The target is a helix-turn-helix protein from Alicyclobacillus.

Target sequence: MLGERLRTLRKSRNLKRDDVASAIGVTPRVITFYETGDKKPTLDTAIKLADFFDVSLDYLVGRSDDPTPPNRKCTGGH

Starting minibinder: PPTPRERARAGIISYLEMIDEAARQGRDPNNGIIVPKDIDYLVEKAEDEGLSAEAIAYIRRTLRRNIGATAADLARKVRAQ

In silico complex, binder last:
Amino acid sequence: MLGERLRTLRKSRNLKRDDVASAIGVTPRVITFYETGDKKPTLDTAIKLADFFDVSLDYLVGRSDDPTPPNRKCTGGH
Amino acid sequence: PPTPRERARAGIISYLEMIDEAARQGRDPNNGIIVPKDIDYLVEKAEDEGLSAEAIAYIRRTLRRNIGATAADLARKVRAQ
Repeated sequence: MLGERLRTLRKSRNLKRDDVASAIGVTPRVITFYETGDKKPTLDTAIKLADFFDVSLDYLVGRSDDPTPPNRKCTGGH
Repeated sequence: PPTPRERARAGIISYLEMIDEAARQGRDPNNGIIVPKDIDYLVEKAEDEGLSAEAIAYIRRTLRRNIGATAADLARKVRAQ
């Protein structure tokens, strides 16, 4: 799920693997490994990816379909 | 100006040296070992640069013959060409 969402986010923003790799401090082949599912990012790297794309970690890893980062959600009373 | 083949050779070396440097620093998840997906990346990059079909075939052949080699060893072999 993460690999598919990562590829979709990158392509939707018209970014190359080089662009994402530079932003989070990895080589472009590491981005390829993540997108294809050959390797999974560490938690720290997954957070960097979520922050770079401005999406929630839950969205990136496939736990949610809501891309809204949690720091932008209001906690409301009833 | 460099031919498409010479650009492809230089691009392979640049990529391999980047992987080797990352592996030496512990930043490469595959310890600098060349895998088939490296072919796909380099071919896509060469196509975006408009390199000839001959140059792309050179990239495919060079990496395909050296799957499982380290980036350092392959860079050395390519430089010797």

Every structure and outcome here is a computed prediction, and none has been checked by experiment.

We begin with P29D+E44D+I59V on the binder, and predicted binding is weaker. The loop residue P29 had rested against the target's V30, F33 and K39, while E44, on the second helix, formed a salt bridge with the target's R17. I59 had no consistent contact. The variant cannot be placed with confidence, perhaps because aspartate suits a largely nonpolar patch poorly at position 29 or has too little reach at 44.

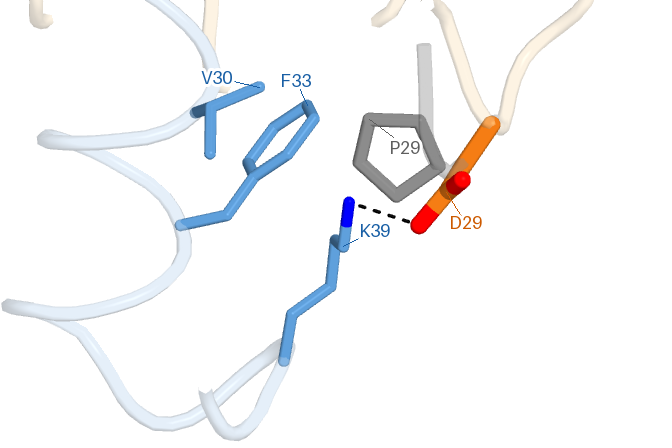
P29D beside the target's V30, F33 and K39, with the old side chain in gray, the new one in orange and target residues in blue. These views use one predicted model apiece and draw its polar contacts as dashes; the discussion ignores those that don't recur across predictions.

Step two, M18H+E44L, weakens predicted binding and leaves the pose uncertain. M18, on the binder's first helix, had lain against the target's T27 and P28, and histidine is stiffer and more polar. Leucine at 44 cannot make the salt bridge to the target's R17. Either could be responsible.

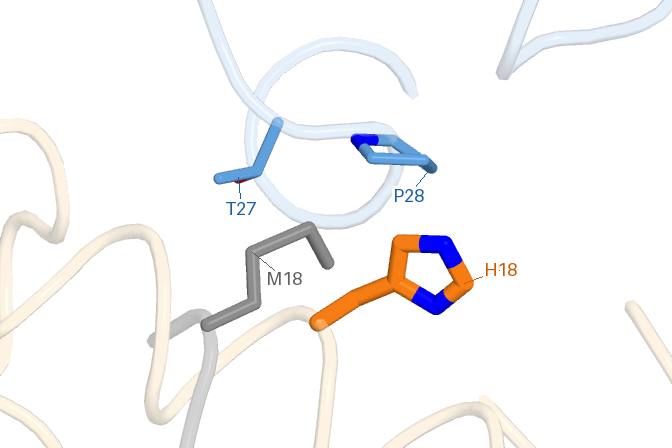
M18H with the target's T27 and P28.

With I19V+D28A+Y41R, predicted binding falls below that of the starting design, and no reliable pose emerges. The binder's I19 had packed against the target's R29, and D28 had paired with that arginine's charge. Y41 had hydrogen bonded to the target's D18 and leaned on its P28. Removing an acid and adding an arginine plausibly works against so basic a surface.

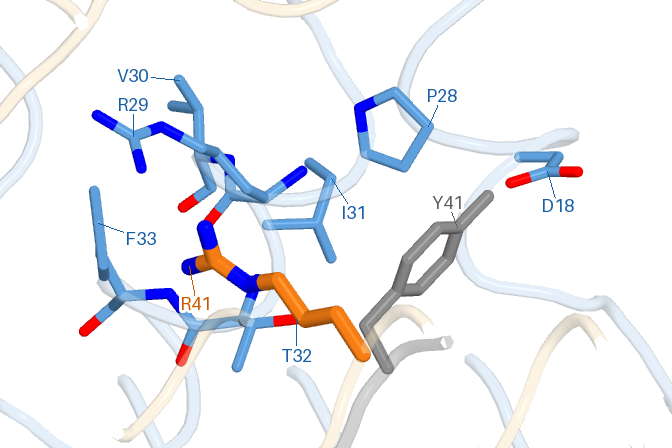
Y41R, overlaid on the earlier pose, with the target's D18, P28, R29, T32 and F33.

Next comes P4D alone, and predicted binding is essentially unchanged. Position 4 lies at the start of the binder's first helix, where neither side chain keeps a contact with the target. The binder's D28 picks up some packing against the target's R29, but the starting design remains the current lead.

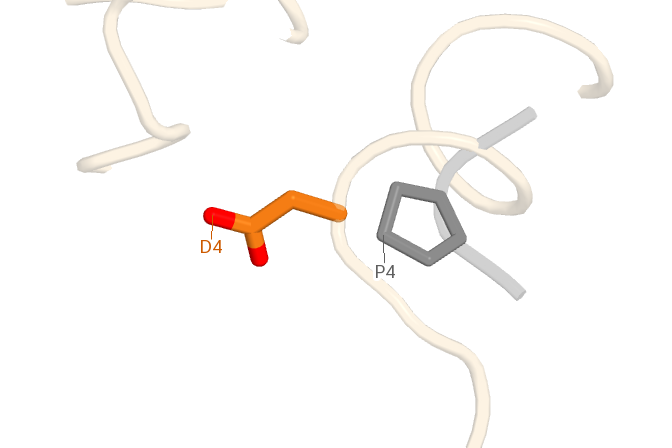
P4D, with no target residue near enough to be drawn.

Step five is I33E+D38N+D48E, which gives weaker predicted binding and no dependable placement. The binder's I33 had hydrogen bonded to the target's R29 through its backbone, something glutamate could also do. On the second helix, the binder's D38 had formed a salt bridge with that same arginine, and D48 with the target's K16. Since glutamate keeps the charge at 48, the neutral asparagine at 38 is a natural suspect, though it isn't tested alone.

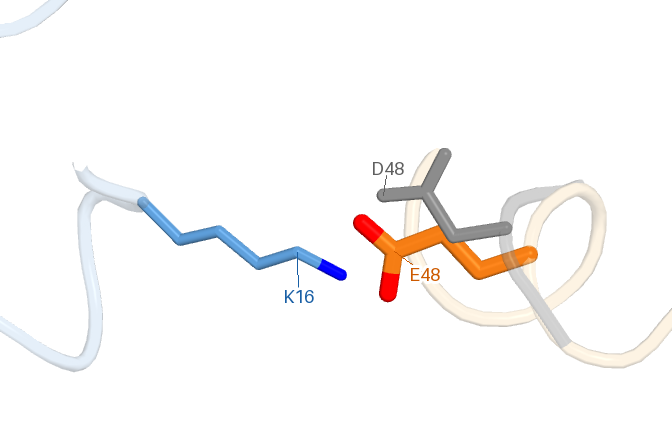
D48E, overlaid on the earlier pose, with the target's K16.

For D28N+Y41F, the prediction is weaker binding, with the pose unresolved. Both mutations roughly preserve shape while removing a polar feature. Asparagine lacks the charge that paired with the target's R29, and phenylalanine lacks the hydroxyl for bonding to the target's D18. Shape alone seems insufficient at one or both positions.

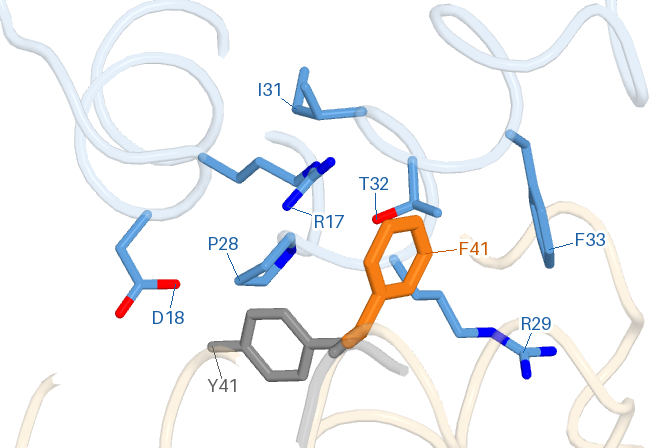
Y41F, overlaid on the earlier pose, with the target's R17, D18, P28, T32 and F33.

Now take K37H, which makes predicted binding stronger. The lysine, near the start of the binder's second helix, had packed against the target's T32, T36 and D38 and formed a salt bridge with that aspartate. Histidine stays against the target's T32, adds packing on its F33 and hydrogen bonds to its D38. A salt bridge is evidently dispensable here, and a shorter polar side chain may fit better. We carry K37H forward in the current lead.

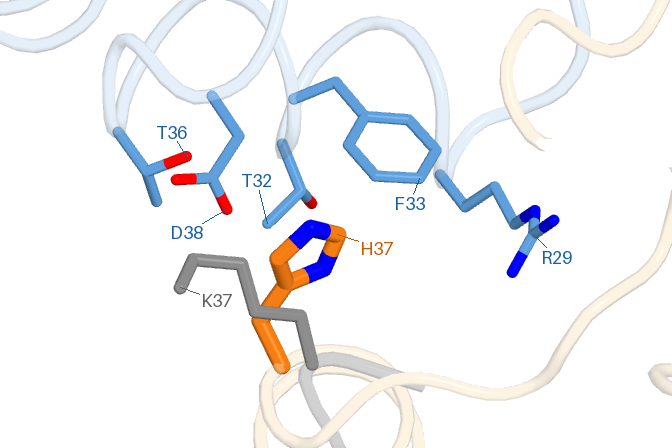
K37H with the target's R29, T32, F33, T36 and D38.

Step eight makes N30G+I34Y in the binder's loop, and binding is predicted to be weaker. N30 had rested on the target's F33 and K39, whereas glycine only grazes its R29 and F33. Tyrosine at 34, like the isoleucine before it, hardly reaches the target's R29. The binder's D48 gains packing on the target's K16, but that apparently doesn't offset the lost side chain or a floppier loop.

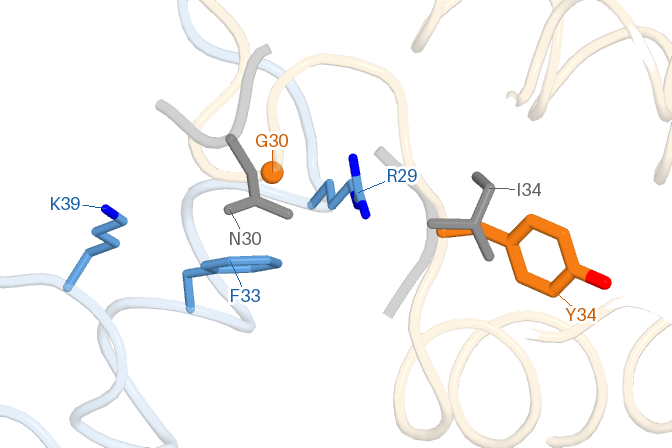
N30G and I34Y with the target's R29, F33 and K39.

I19W+D28Q brings a large drop in predicted binding, and the binder has no trustworthy position on the target. Both of the original residues had contacted the target's R29. Tryptophan may crowd that arginine, and glutamine cannot balance its charge.

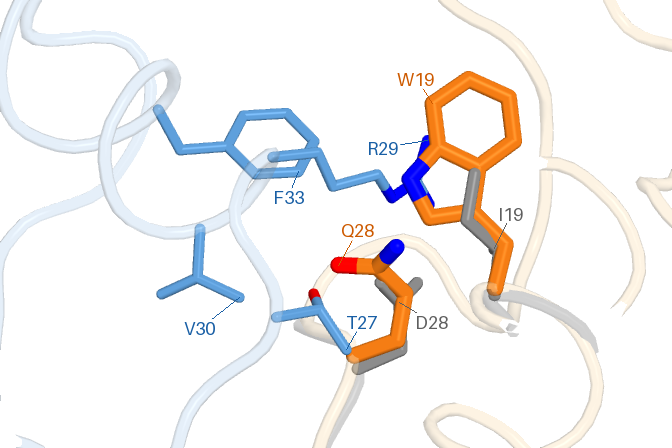
D28Q and I19W, overlaid on the earlier pose, with the target's T27, R29, V30 and F33.

At step ten, G32L+I34L+Y41H, predicted binding is much weaker and the pose is in doubt. The binder's G32 and I34 had only brushed the target's R29, although replacing a glycine can strain a loop. Y41 had hydrogen bonded to the target's D18 and packed against both D18 and P28, which the smaller histidine may not manage. We can't separate these effects.

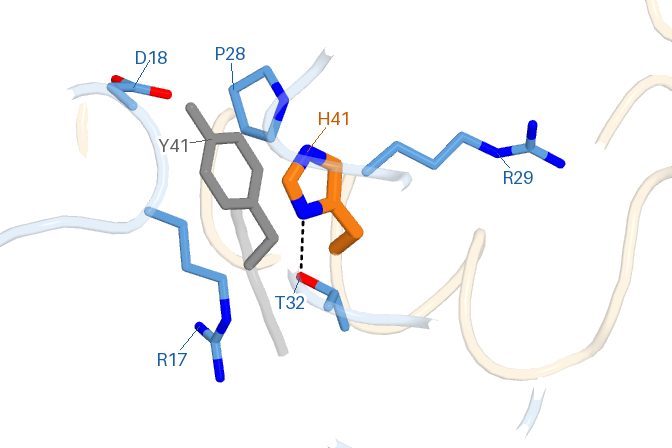
Y41H with the target's R17, D18, P28, R29 and T32.

Then we have D28T, and predicted binding weakens sharply. Threonine is neutral and branched, so it cannot replace the salt bridge to the target's R29, and the modelled complex becomes unreliable. Because this mutation comes alone, it shows that binder position 28 matters in its own right, most likely through its charge.

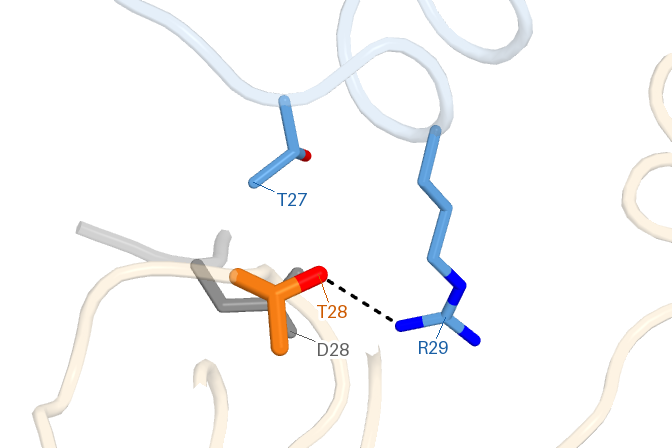
D28T with the target's T27 and R29.

Step twelve pairs I19V+G32S, for weaker predicted binding and an unsettled pose. Valine trims the binder side chain that had packed on the target's R29. Serine replaces a glycine that scarcely met that arginine but may have let the loop turn around it. The old contacts don't tell us which matters.

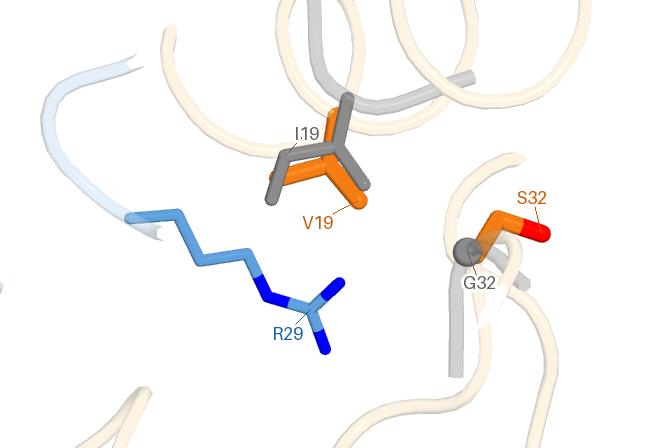
I19V and G32S with the target's R29.

With D28G+E44Q, binding is predicted to be far weaker, and no convincing arrangement is found. The binder gives up the acids that had paired with the target's R29 and R17, respectively. Given the result for D28T, the mutation at 28 could be enough, so we learn little about glutamine at 44.

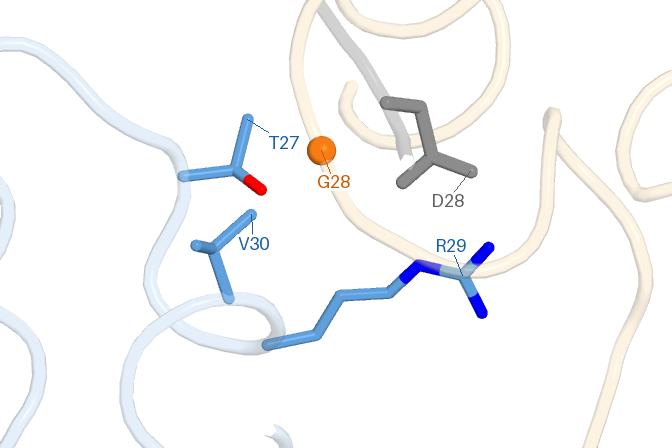
D28G, overlaid on the earlier pose, with the target's T27, R29 and V30.

M18Q+D38N leaves predicted binding much weaker than the current lead's, without a firm pose. Glutamine puts a polar group where methionine had lain against the target's T27 and P28. Asparagine takes away the charge with which the binder's D38 had engaged the target's R29. This echoes step five, though again D38N shares the blame.

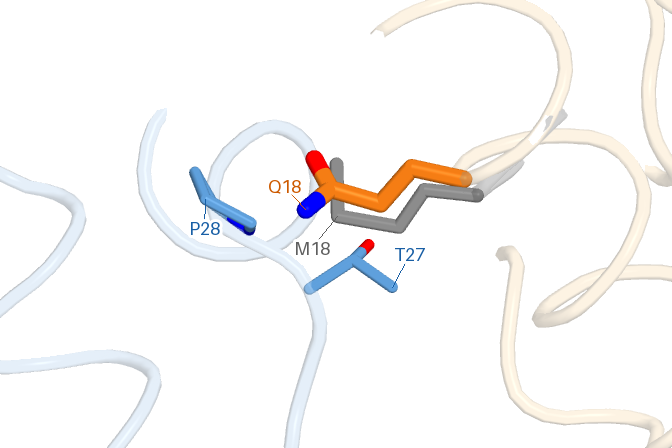
M18Q, overlaid on the earlier pose, with the target's T27 and P28.

Step fifteen is P4D+V35T+H37S, and predicted binding is much stronger. Serine at 37 gives up the histidine's packing on the target's T32, but lies against its F33 and T36 and hydrogen bonds to its T36 and D38. In the binder's loop, V35 had packed on the target's F33, while threonine touches the target only lightly. D4 stays out of contact.

Elsewhere, the binder's D40 gains salt bridges to the target's R7 and R17, and D28 now packs against the target's R29. One reading is that the small serine lets the second helix settle closer to those basic residues. P4D did little alone, which points toward the other two mutations without distinguishing them. All three enter the current lead.

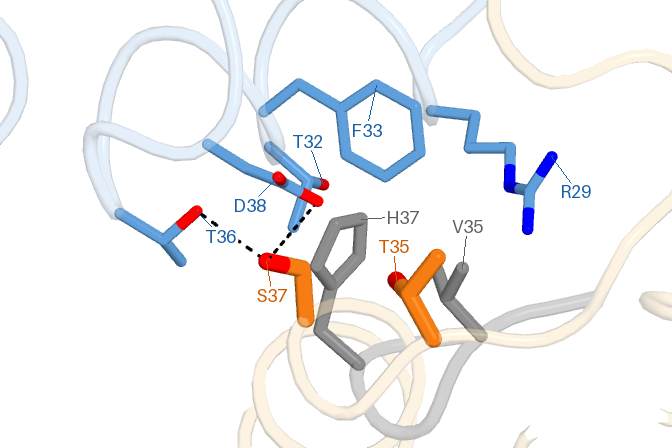
H37S and V35T with the target's R29, T32, F33, T36 and D38.

Next is Y41D+E44D, where predicted binding falls steeply and the pose can't be pinned down. In the current lead, Y41 packs against the target's R17, P28 and T32 and hydrogen bonds to its D18. Aspartate would lose the ring and set one acid near another. The binder's E44 by now pairs with the target's R10 and K11, despite the like charge of the target's E35 nearby, and a shorter side chain may not reach them.

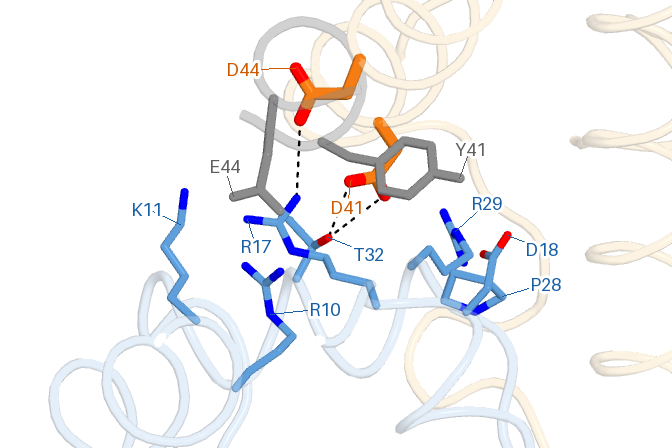
Y41D and E44D with the target's R10, K11, R17, D18, P28, R29 and T32.

Y15F+M18I, both on the binder's first helix, leaves predicted binding about where it was. Phenylalanine packs on the target's R29 just as tyrosine did, suggesting that the hydroxyl adds little. Isoleucine rests on the target's T27, where methionine in the current lead rests on its P28. Nonpolar replacements seem tolerated here, but neither is carried forward.

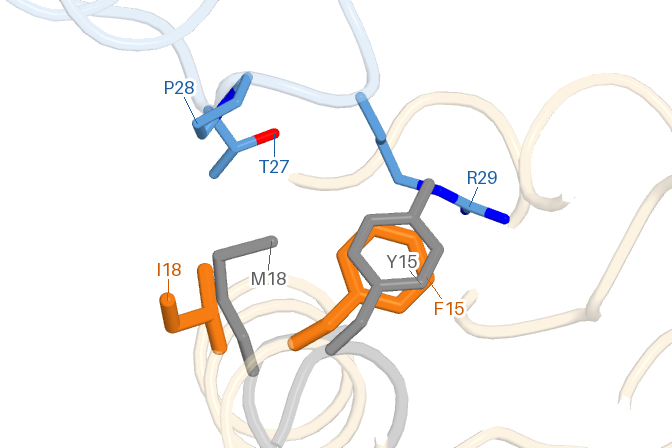
M18I and Y15F with the target's T27, P28 and R29.

In step eighteen, I19V+S52D, predicted binding comes out stronger. Valine keeps the packing against the target's R29, and loop position 52 has no lasting contact before or after. The contacts don't explain the gain, though extra negative charge might favor a basic target. I19V also appeared in two weaker variants, so its partners or the earlier background may have caused those losses. Both mutations join the current lead.

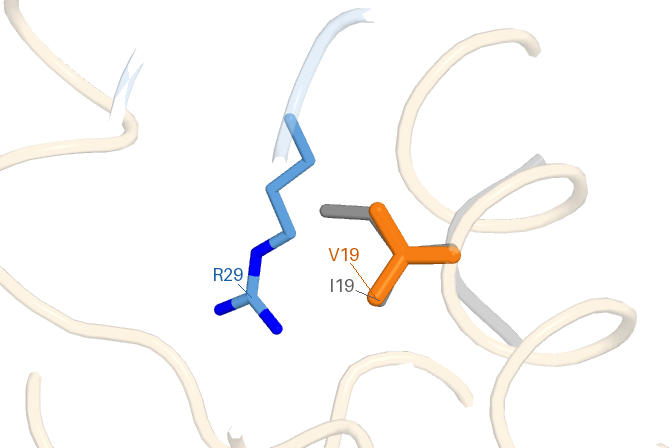
I19V with the target's R29.

Step nineteen is D28N+I33Q+I34Q, and predicted binding is far weaker. Asparagine at 28 hydrogen bonds to the target's T27, where aspartate had packed and paired with its R29. The binder's Q33 keeps the backbone hydrogen bond to that arginine, and Q34 remains marginal.

The binder's R27, P29 and T35 gain contacts with the target's T27, R29 and F33, respectively. However, its N30 leaves the target's F33, its D40 loses a backbone hydrogen bond to the target's R17, and its D48 stops packing on the target's K16. As with D28T, the missing charge is the likeliest cause.

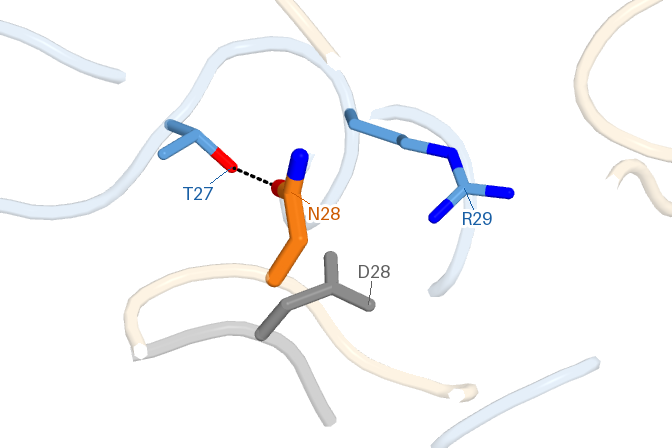
D28N with the target's T27 and R29.

The best design overall is the one from step eighteen, which differs from the start by P4D+I19V+V35T+K37S+S52D. Its interface is modelled with confidence, and its predicted binding is much stronger than the starting design's.

Final sequence: PPTDRERARAGIISYLEMVDEAARQGRDPNNGIITPSDIDYLVEKAEDEGLDAEAIAYIRRTLRRNIGATAADLARKVRAQ

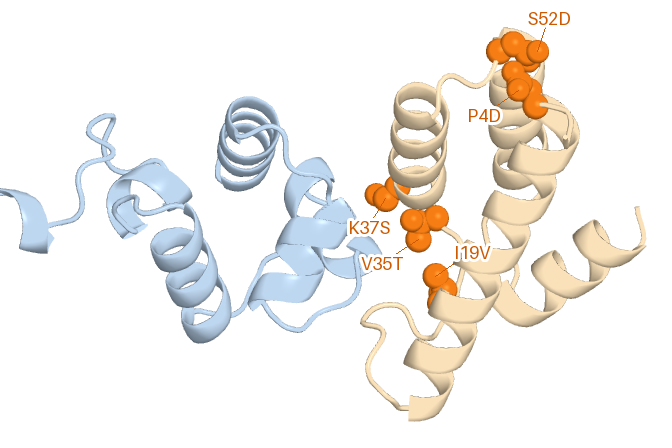
The whole final complex, with the target in pale blue, the binder in pale orange and the side chains that differ from the start as orange spheres.

So what does this target want? The predictions favor a binder that surrounds the target's R29, with acids at binder positions 28 and 38, a backbone hydrogen bond from 33, an aromatic ring at 15 and a modest nonpolar side chain at 19. The evidence is firmest for D28, since every variant that replaces it has weaker predicted binding. Nearby, they favor a nonpolar residue at 18 against the target's T27 and P28, and the binder's P29 and N30 against the target's F33.

Along the binder's second helix, the predictions favor a small hydrogen-bonding residue at 37, facing the target's T36 and D38, and tyrosine at 41, covering the target's P28 and bonding to its D18. Acids complete that face: the binder's D40 meets the target's R7 and R17, E44 meets its R10 and K11, and D48 meets its K16.

The predictions disfavor neutralizing those interface acids that were tested, above all D28. They also argue against shortening E44, replacing Y41, putting a polar residue at 18 or a bulky one at 19, and disturbing N30 or G32 in the binder's loop, although those cautions all rest on mutations made in combination.